# Mutating a minibinder against a Chloroflexus DNA binding domain

A surface that mixes exposed hydrocarbon with charges of both signs poses a double problem: a binder must cover the nonpolar patches while finding partners for the polar groups it takes from water. Here that surface belonged to an excisionase-family DNA binding domain protein from Chloroflexus, and the binder was a 78-residue helical miniprotein. Nothing was measured; every structure and outcome below is a computed prediction.

Target: MARREGINPDAVYSREEVARLLGVSLSTVKRLISSGQLAASRPAGLRRVFIRGASILQMLETTQINEAHHD

Starting binder: PPLTLPQYLEARELVEGYARNHREHPEAYAEEDEENRRRYEAGEAESEDNEDATTPEELGRTIERLGRELLRALAAAQ

Computed backbone of the complex, before any changes:
Amino acid sequence: MARREGINPDAVYSREEVARLLGVSLSTVKRLISSGQLAASRPAGLRRVFIRGASILQMLETTQINEAHHD
Amino acid sequence: PPLTLPQYLEARELVEGYARNHREHPEAYAEEDEENRRRYEAGEAESEDNEDATTPEELGRTIERLGRELLRALAAAQ
Repeated sequence: MARREGINPDAVYSREEVARLLGVSLSTVKRLISSGQLAASRPAGLRRVFIRGASILQMLETTQINEAHHD
Repeated sequence: PPLTLPQYLEARELVEGYARNHREHPEAYAEEDEENRRRYEAGEAESEDNEDATTPEELGRTIERLGRELLRALAAAQ
């Protein structure tokens, strides 16, 4: 389920959709947002959090770079 | 209070992007959209965990309302 090839950088997702894309719990997505690892937007006037696909991809690339550092 | 123009444009851009992705990929989102619509219409999407259940249609209606409120505020400011 969590596949980079299925994430469109120009798309906009909900937190629940990100959880499904990454194969993690909604709680995990909320923690990624609160920790600053995943950029998200809550625009004024809406009770909604949006995540751009580019933000997901950036987070995944940063994570892989960190893992490669563990060589 | 009404949004500023930049706030409104940001909200509109995000909602349009969300709605477009769902419209273009029904195979990925149709079951979730249906479940979220059912929960929202039943009033079950009142918790923080269900904020993501707002459908693209409902978000679009909210954007239309926010735009009208902004236009009224601008007209009132002369």

Each trial mutated the incumbent, the best binder so far, and was compared with it.

## Trial 1: p.Glu13Asp + p.Thr62Asp

Binder Glu13, in helix 1, formed a salt bridge with target Arg52, while Thr62, in helix 3, lay against target Leu46. Computationally, the double mutant bound less well than the incumbent. The shorter Asp13 hardly reached Arg52, and Asp62 placed a charge against the leucine. Either could have been costly.

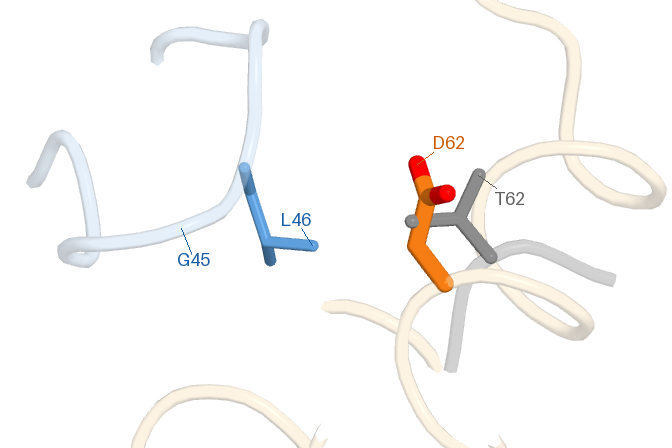
The p.Thr62Asp site by target Gly45 and Leu46, with the old side chain gray, the new one orange and target residues blue. In every panel, a dashed line is a polar contact in that particular model; the text counts only contacts that most of the models share.

## Trial 2: p.Asp49Asn

Binder Asp49, in a loop, had no persistent target contact. Its replacement by asparagine was predicted to be detrimental to binding. Asn49 only grazed target Lys30, and binder Tyr18 lost its hydrogen bond to target Glu17. Removing a negative charge near a lysine may have weakened longer-range attraction.

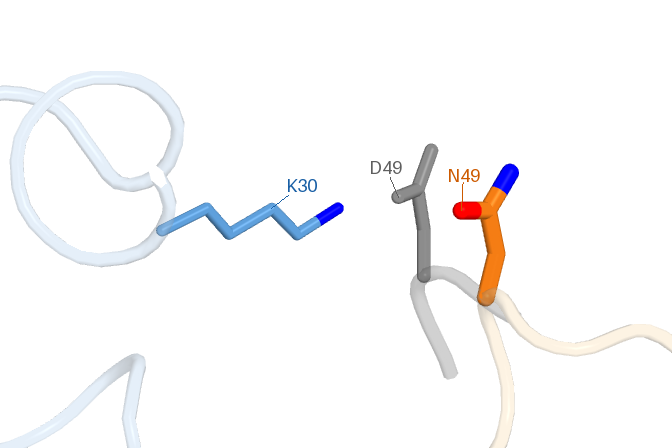
The p.Asp49Asn site with target Lys30.

## Trial 3: p.Glu13Trp + p.Val15Met

In binder helix 1, Glu13 paired with target Arg52 and Val15 touched target Phe50. The mutant was predicted to grip the target far less tightly. Trp13 rested on Arg52 without offering a countercharge, and Met15 scarcely met Phe50. Larger side chains apparently could not replace the ion pair and compact packing, although their separate effects were unresolved.

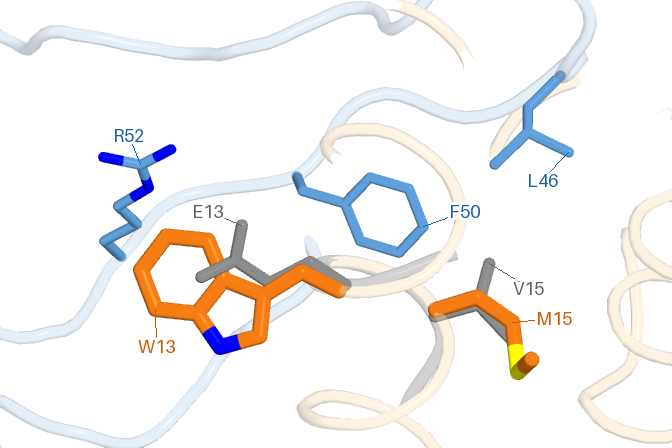
The p.Glu13Trp + p.Val15Met sites with target Leu46, Phe50 and Arg52.

## Trial 4: p.Asn21Tyr + p.Leu59Phe

Binder Asn21, in helix 1, touched target Ala11; Leu59, in helix 3, lay against target Arg48 and Phe50. In the model, the mutant bound much worse than the incumbent. Tyr21 additionally reached target Tyr13, and Phe59 target Leu46, but binder Tyr18 lost its packing on Arg48 and its hydrogen bond to target Glu17. The added bulk may have displaced better contacts.

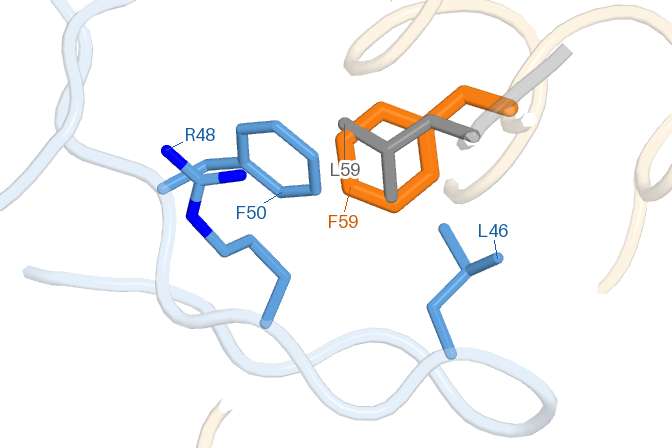
The p.Leu59Phe site with target Leu46, Arg48 and Phe50.

## Trial 5: p.Ala11Pro

Binder Ala11 packed against target Pro43 from helix 1. Proline here was predicted to be severely detrimental to binding. No reliable pose emerged, so new contacts could not be assigned. Proline lacks the amide hydrogen needed within a helix and probably distorted this one.

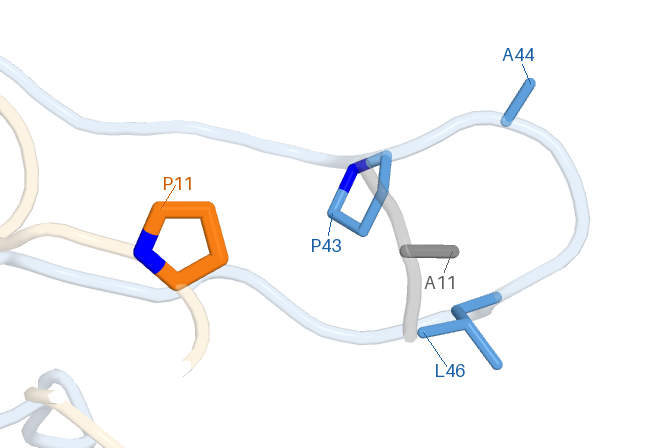
The p.Ala11Pro variant laid onto the earlier pose, with target Pro43, Ala44 and Leu46.

## Trial 6: p.Asp49Pro

Loop residue Asp49 of the binder still had no steady partner. The proline form was expected to hold the target less tightly. Pro49 found no partner either, and binder Tyr18 lost contact with target Ser14 and Glu17. Local contacts did not explain this, but proline, like asparagine, removed the negative charge.

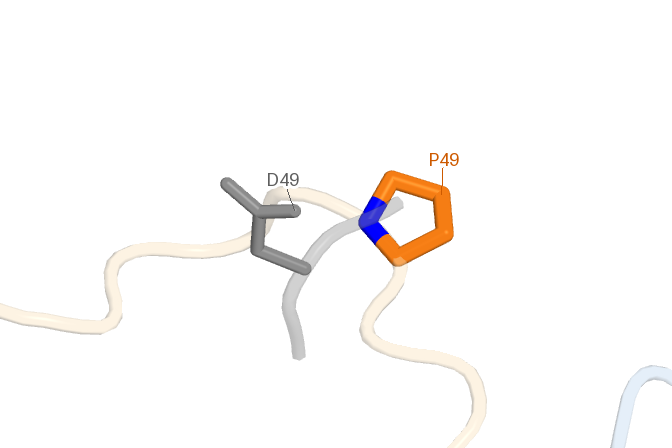
The p.Asp49Pro site, with the old binder laid onto the new pose and no target residue near enough to draw.

## Trial 7: p.Glu32Gln + p.Glu51Tyr

Binder Glu32, in helix 2, paired with target Arg20 but sat near the like charges of target Glu16 and Glu17. Binder loop residue Glu51 bridged to target Arg15 and Arg42 and touched Arg47. Computationally, the mutant bound more favorably, and it became the incumbent, carrying both mutations forward.

Gln32 hydrogen-bonded to target Glu17 and Arg20, as an amide can both donate and accept. Tyr51 lay against target Arg47 and made a backbone hydrogen bond to Arg48, while binder Glu48 took up a salt bridge with target Arg15. Relief of repulsion was a plausible cause, but neither mutation was tested alone.

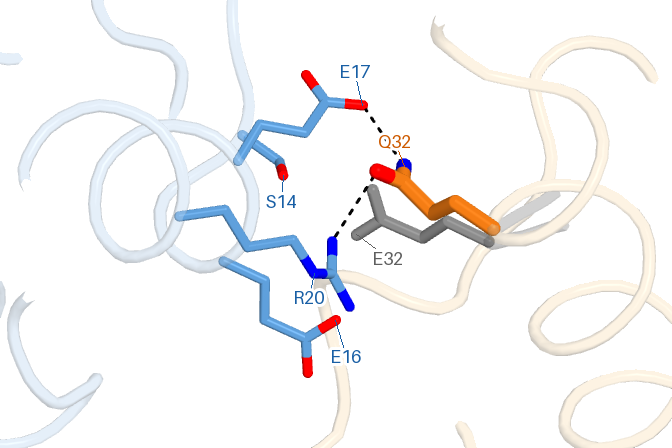
The p.Glu32Gln site with target Ser14, Glu16, Glu17 and Arg20.

## Trial 8: p.Gln32Ile + p.Arg39Lys

In binder helix 2, Gln32 hydrogen-bonded to target Glu17 and Arg20, and Arg39 paired with target Glu16. Together, the mutations were likely detrimental to binding. Ile32 retained only packing on Arg20, and Lys39, despite its charge, had no lasting contact. Either loss of polar pairing could have been responsible.

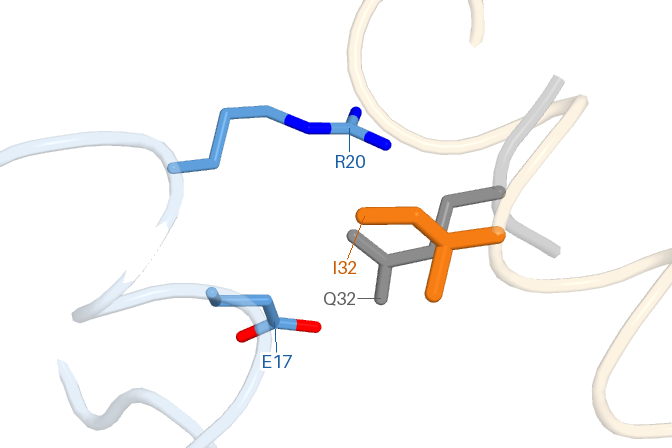
The p.Gln32Ile site with target Glu17 and Arg20.

## Trial 9: p.Glu46Gln

Binder loop residue Glu46 merely brushed target Arg47. The glutamine form was predicted to grip about as tightly, and the incumbent was retained. Gln46 made no steady contact, suggesting that this peripheral charge had contributed little.

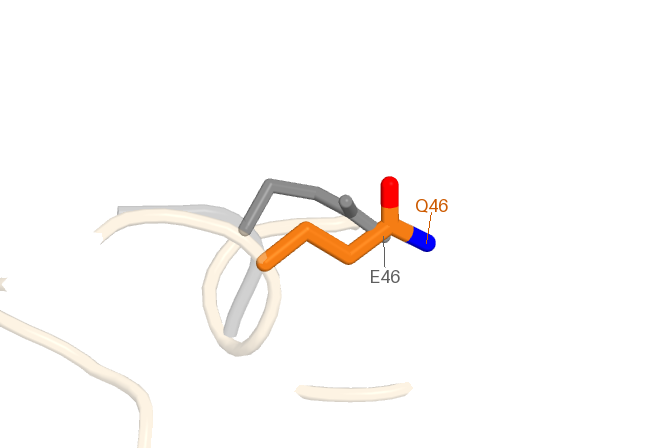
The p.Glu46Gln site, with no target residue near enough to draw.

## Trial 10: p.Gly17Thr

Binder Gly17, in helix 1, made only glancing contact with target Val12. The modelled threonine mutant bound better and became the incumbent. Thr17 packed against target Ala11 and Val12, and binder Asp52 gained a hydrogen bond to the backbone of target Glu16. The small branched side chain probably filled space that glycine had left empty.

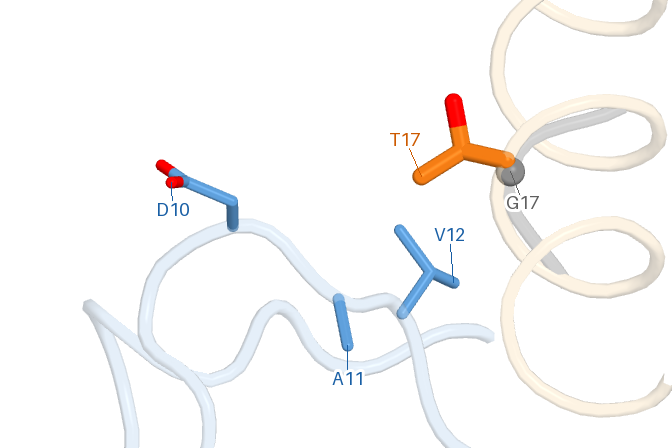
The p.Gly17Thr site with target Asp10, Ala11 and Val12.

## Trial 11: p.Tyr18Ser

From helix 1, binder Tyr18 touched target Val12, Tyr13, Ser14, Glu17, Arg48 and Phe50, and hydrogen-bonded to Glu17. Serine was predicted to be strongly detrimental to binding. Ser18 reached only Val12 and Phe50, and binder Glu48 lost its salt bridges. A hydroxyl alone apparently could not replace the ring's broad surface and reach.

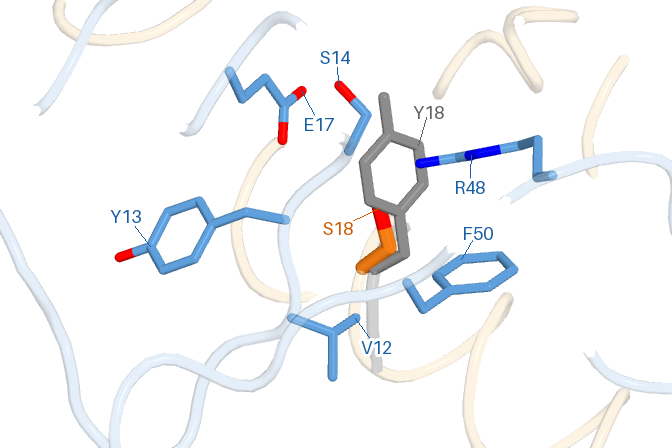
The p.Tyr18Ser site with target Val12, Tyr13, Ser14, Glu17, Arg48 and Phe50.

## Trial 12: p.Asn21Trp + p.Ala45Trp

Binder Asn21 touched target Ala11, whereas loop residue Ala45 had no stable contact. The double tryptophan form was expected to grip far more weakly. Trp21 reached target Asn8 as well as Ala11, and Trp45 skimmed target Arg47, but binder Thr17 lost Ala11 and Tyr18 lost target Ser14. Crowding at position 21 would fit trial 4 too, although both trials included another mutation.

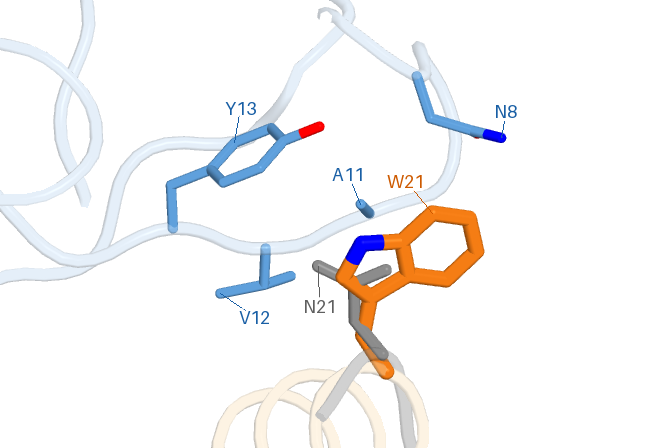
The p.Asn21Trp site with target Asn8, Ala11, Val12 and Tyr13.

## Trial 13: p.Glu48Asp

Binder loop residue Glu48 formed salt bridges with target Arg15 and Lys30 and a backbone hydrogen bond to Arg15. Computationally, the aspartate mutant bound less favorably. Asp48 kept all these interactions, but binder Asp52 lost its salt bridge to target Arg48 and its hydrogen bond to the target Glu16 backbone. The shorter side chain may have pulled the loop out of position.

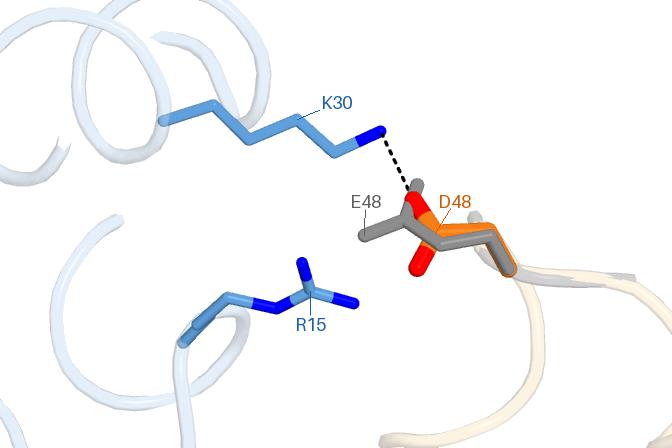
The p.Glu48Asp site with target Arg15 and Lys30.

## Trial 14: p.Leu59Gln

Binder Leu59 rested on target Arg48 and Phe50. Glutamine was predicted to harm binding greatly. Gln59 made only faint contact with these residues and target Leu46, while binder His22 and Gln32 lost hydrogen bonds to target Glu17. Taken with the less clear-cut phenylalanine trial, this suggested a need for both leucine's nonpolar character and its size.

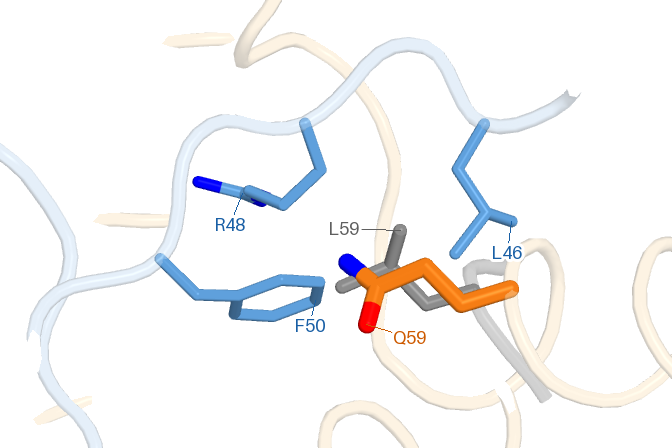
The p.Leu59Gln site with target Leu46, Arg48 and Phe50.

## Trial 15: p.Leu3Asn + p.Leu14Ala

Binder Leu3, in the N-terminal loop, touched target Ala44; Leu14, in helix 1, covered target Val12, Pro43 and Phe50. The mutant's predicted grip was far weaker, and no trustworthy pose was obtained. Loss of nonpolar surface was the likely cause, though it could not be assigned to one leucine.

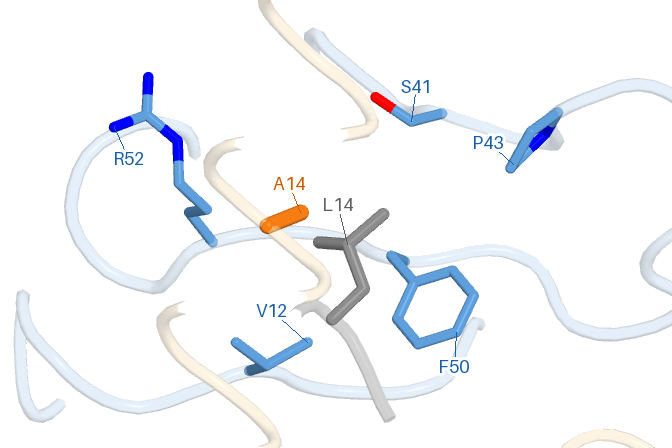
The p.Leu14Ala site with target Val12, Ser41, Pro43, Phe50 and Arg52.

## Trial 16: p.His22Arg

Binder His22, in helix 1, hydrogen-bonded to target Glu17. In the model, the arginine mutant bound much less favorably. Arg22 formed a salt bridge with Glu17, but binder Asp52 lost its bridge to target Arg48, and Leu59 lost contact with target Phe50. Accommodating the longer side chain may have cost more than the new ion pair returned.

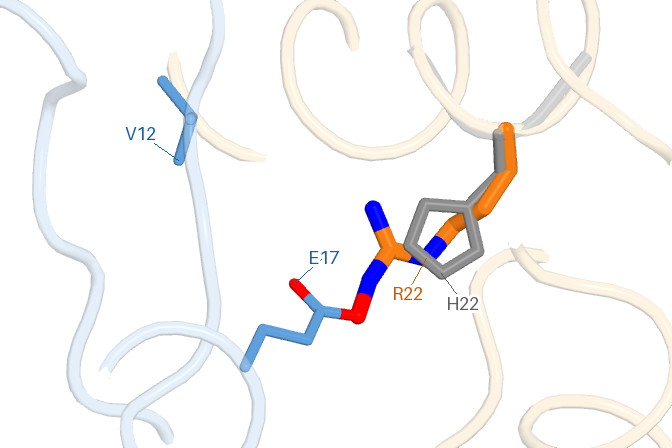
The p.His22Arg site with target Val12 and Glu17.

## What the target asks of a binder

The best design carried p.Gly17Thr + p.Glu32Gln + p.Glu51Tyr. It was predicted to bind better than the starting binder, with a confidently modelled interface.

Final binder: PPLTLPQYLEARELVETYARNHREHPEAYAEQDEENRRRYEAGEAESEDNYDATTPEELGRTIERLGRELLRALAAAQ

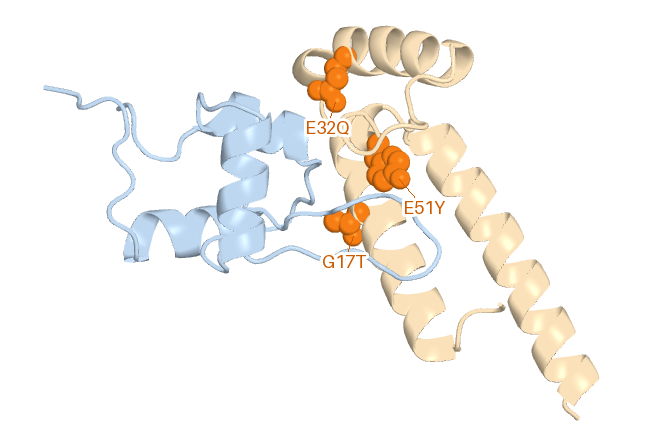
The final complex, with the target pale blue, the binder pale orange and side chains differing from the start as orange spheres.

The predictions favored closely fitted nonpolar packing around target Val12, Pro43 and Phe50, supplied by binder Ala11, Leu14, Val15 and Leu59. Tyr18 extended this core, its ring spanning the site and its hydroxyl reaching target Glu17. Beside it, a small branched residue at binder position 17 covered target Ala11 and Val12.

At the mixed charges of target Glu16, Glu17 and Arg20, the predictions favored compact histidine at binder position 22 and, on evidence from paired mutations, glutamine at 32 and arginine at 39. The target's basic residues were met by binder acids: Glu13 at Arg52, Glu48 at Arg15 and Lys30, Asp49 at Lys30 in the final model, and Asp52 at Arg15 and Arg48. Binder Tyr51 lay against target Arg47, though its own contribution was never isolated.

The predictions argued against proline within helix 1, smaller or more polar core residues, shortening Glu48 and neutralizing Asp49, and more tentatively against large aromatics at position 21. A new contact was favored only when the surrounding interface could accommodate it.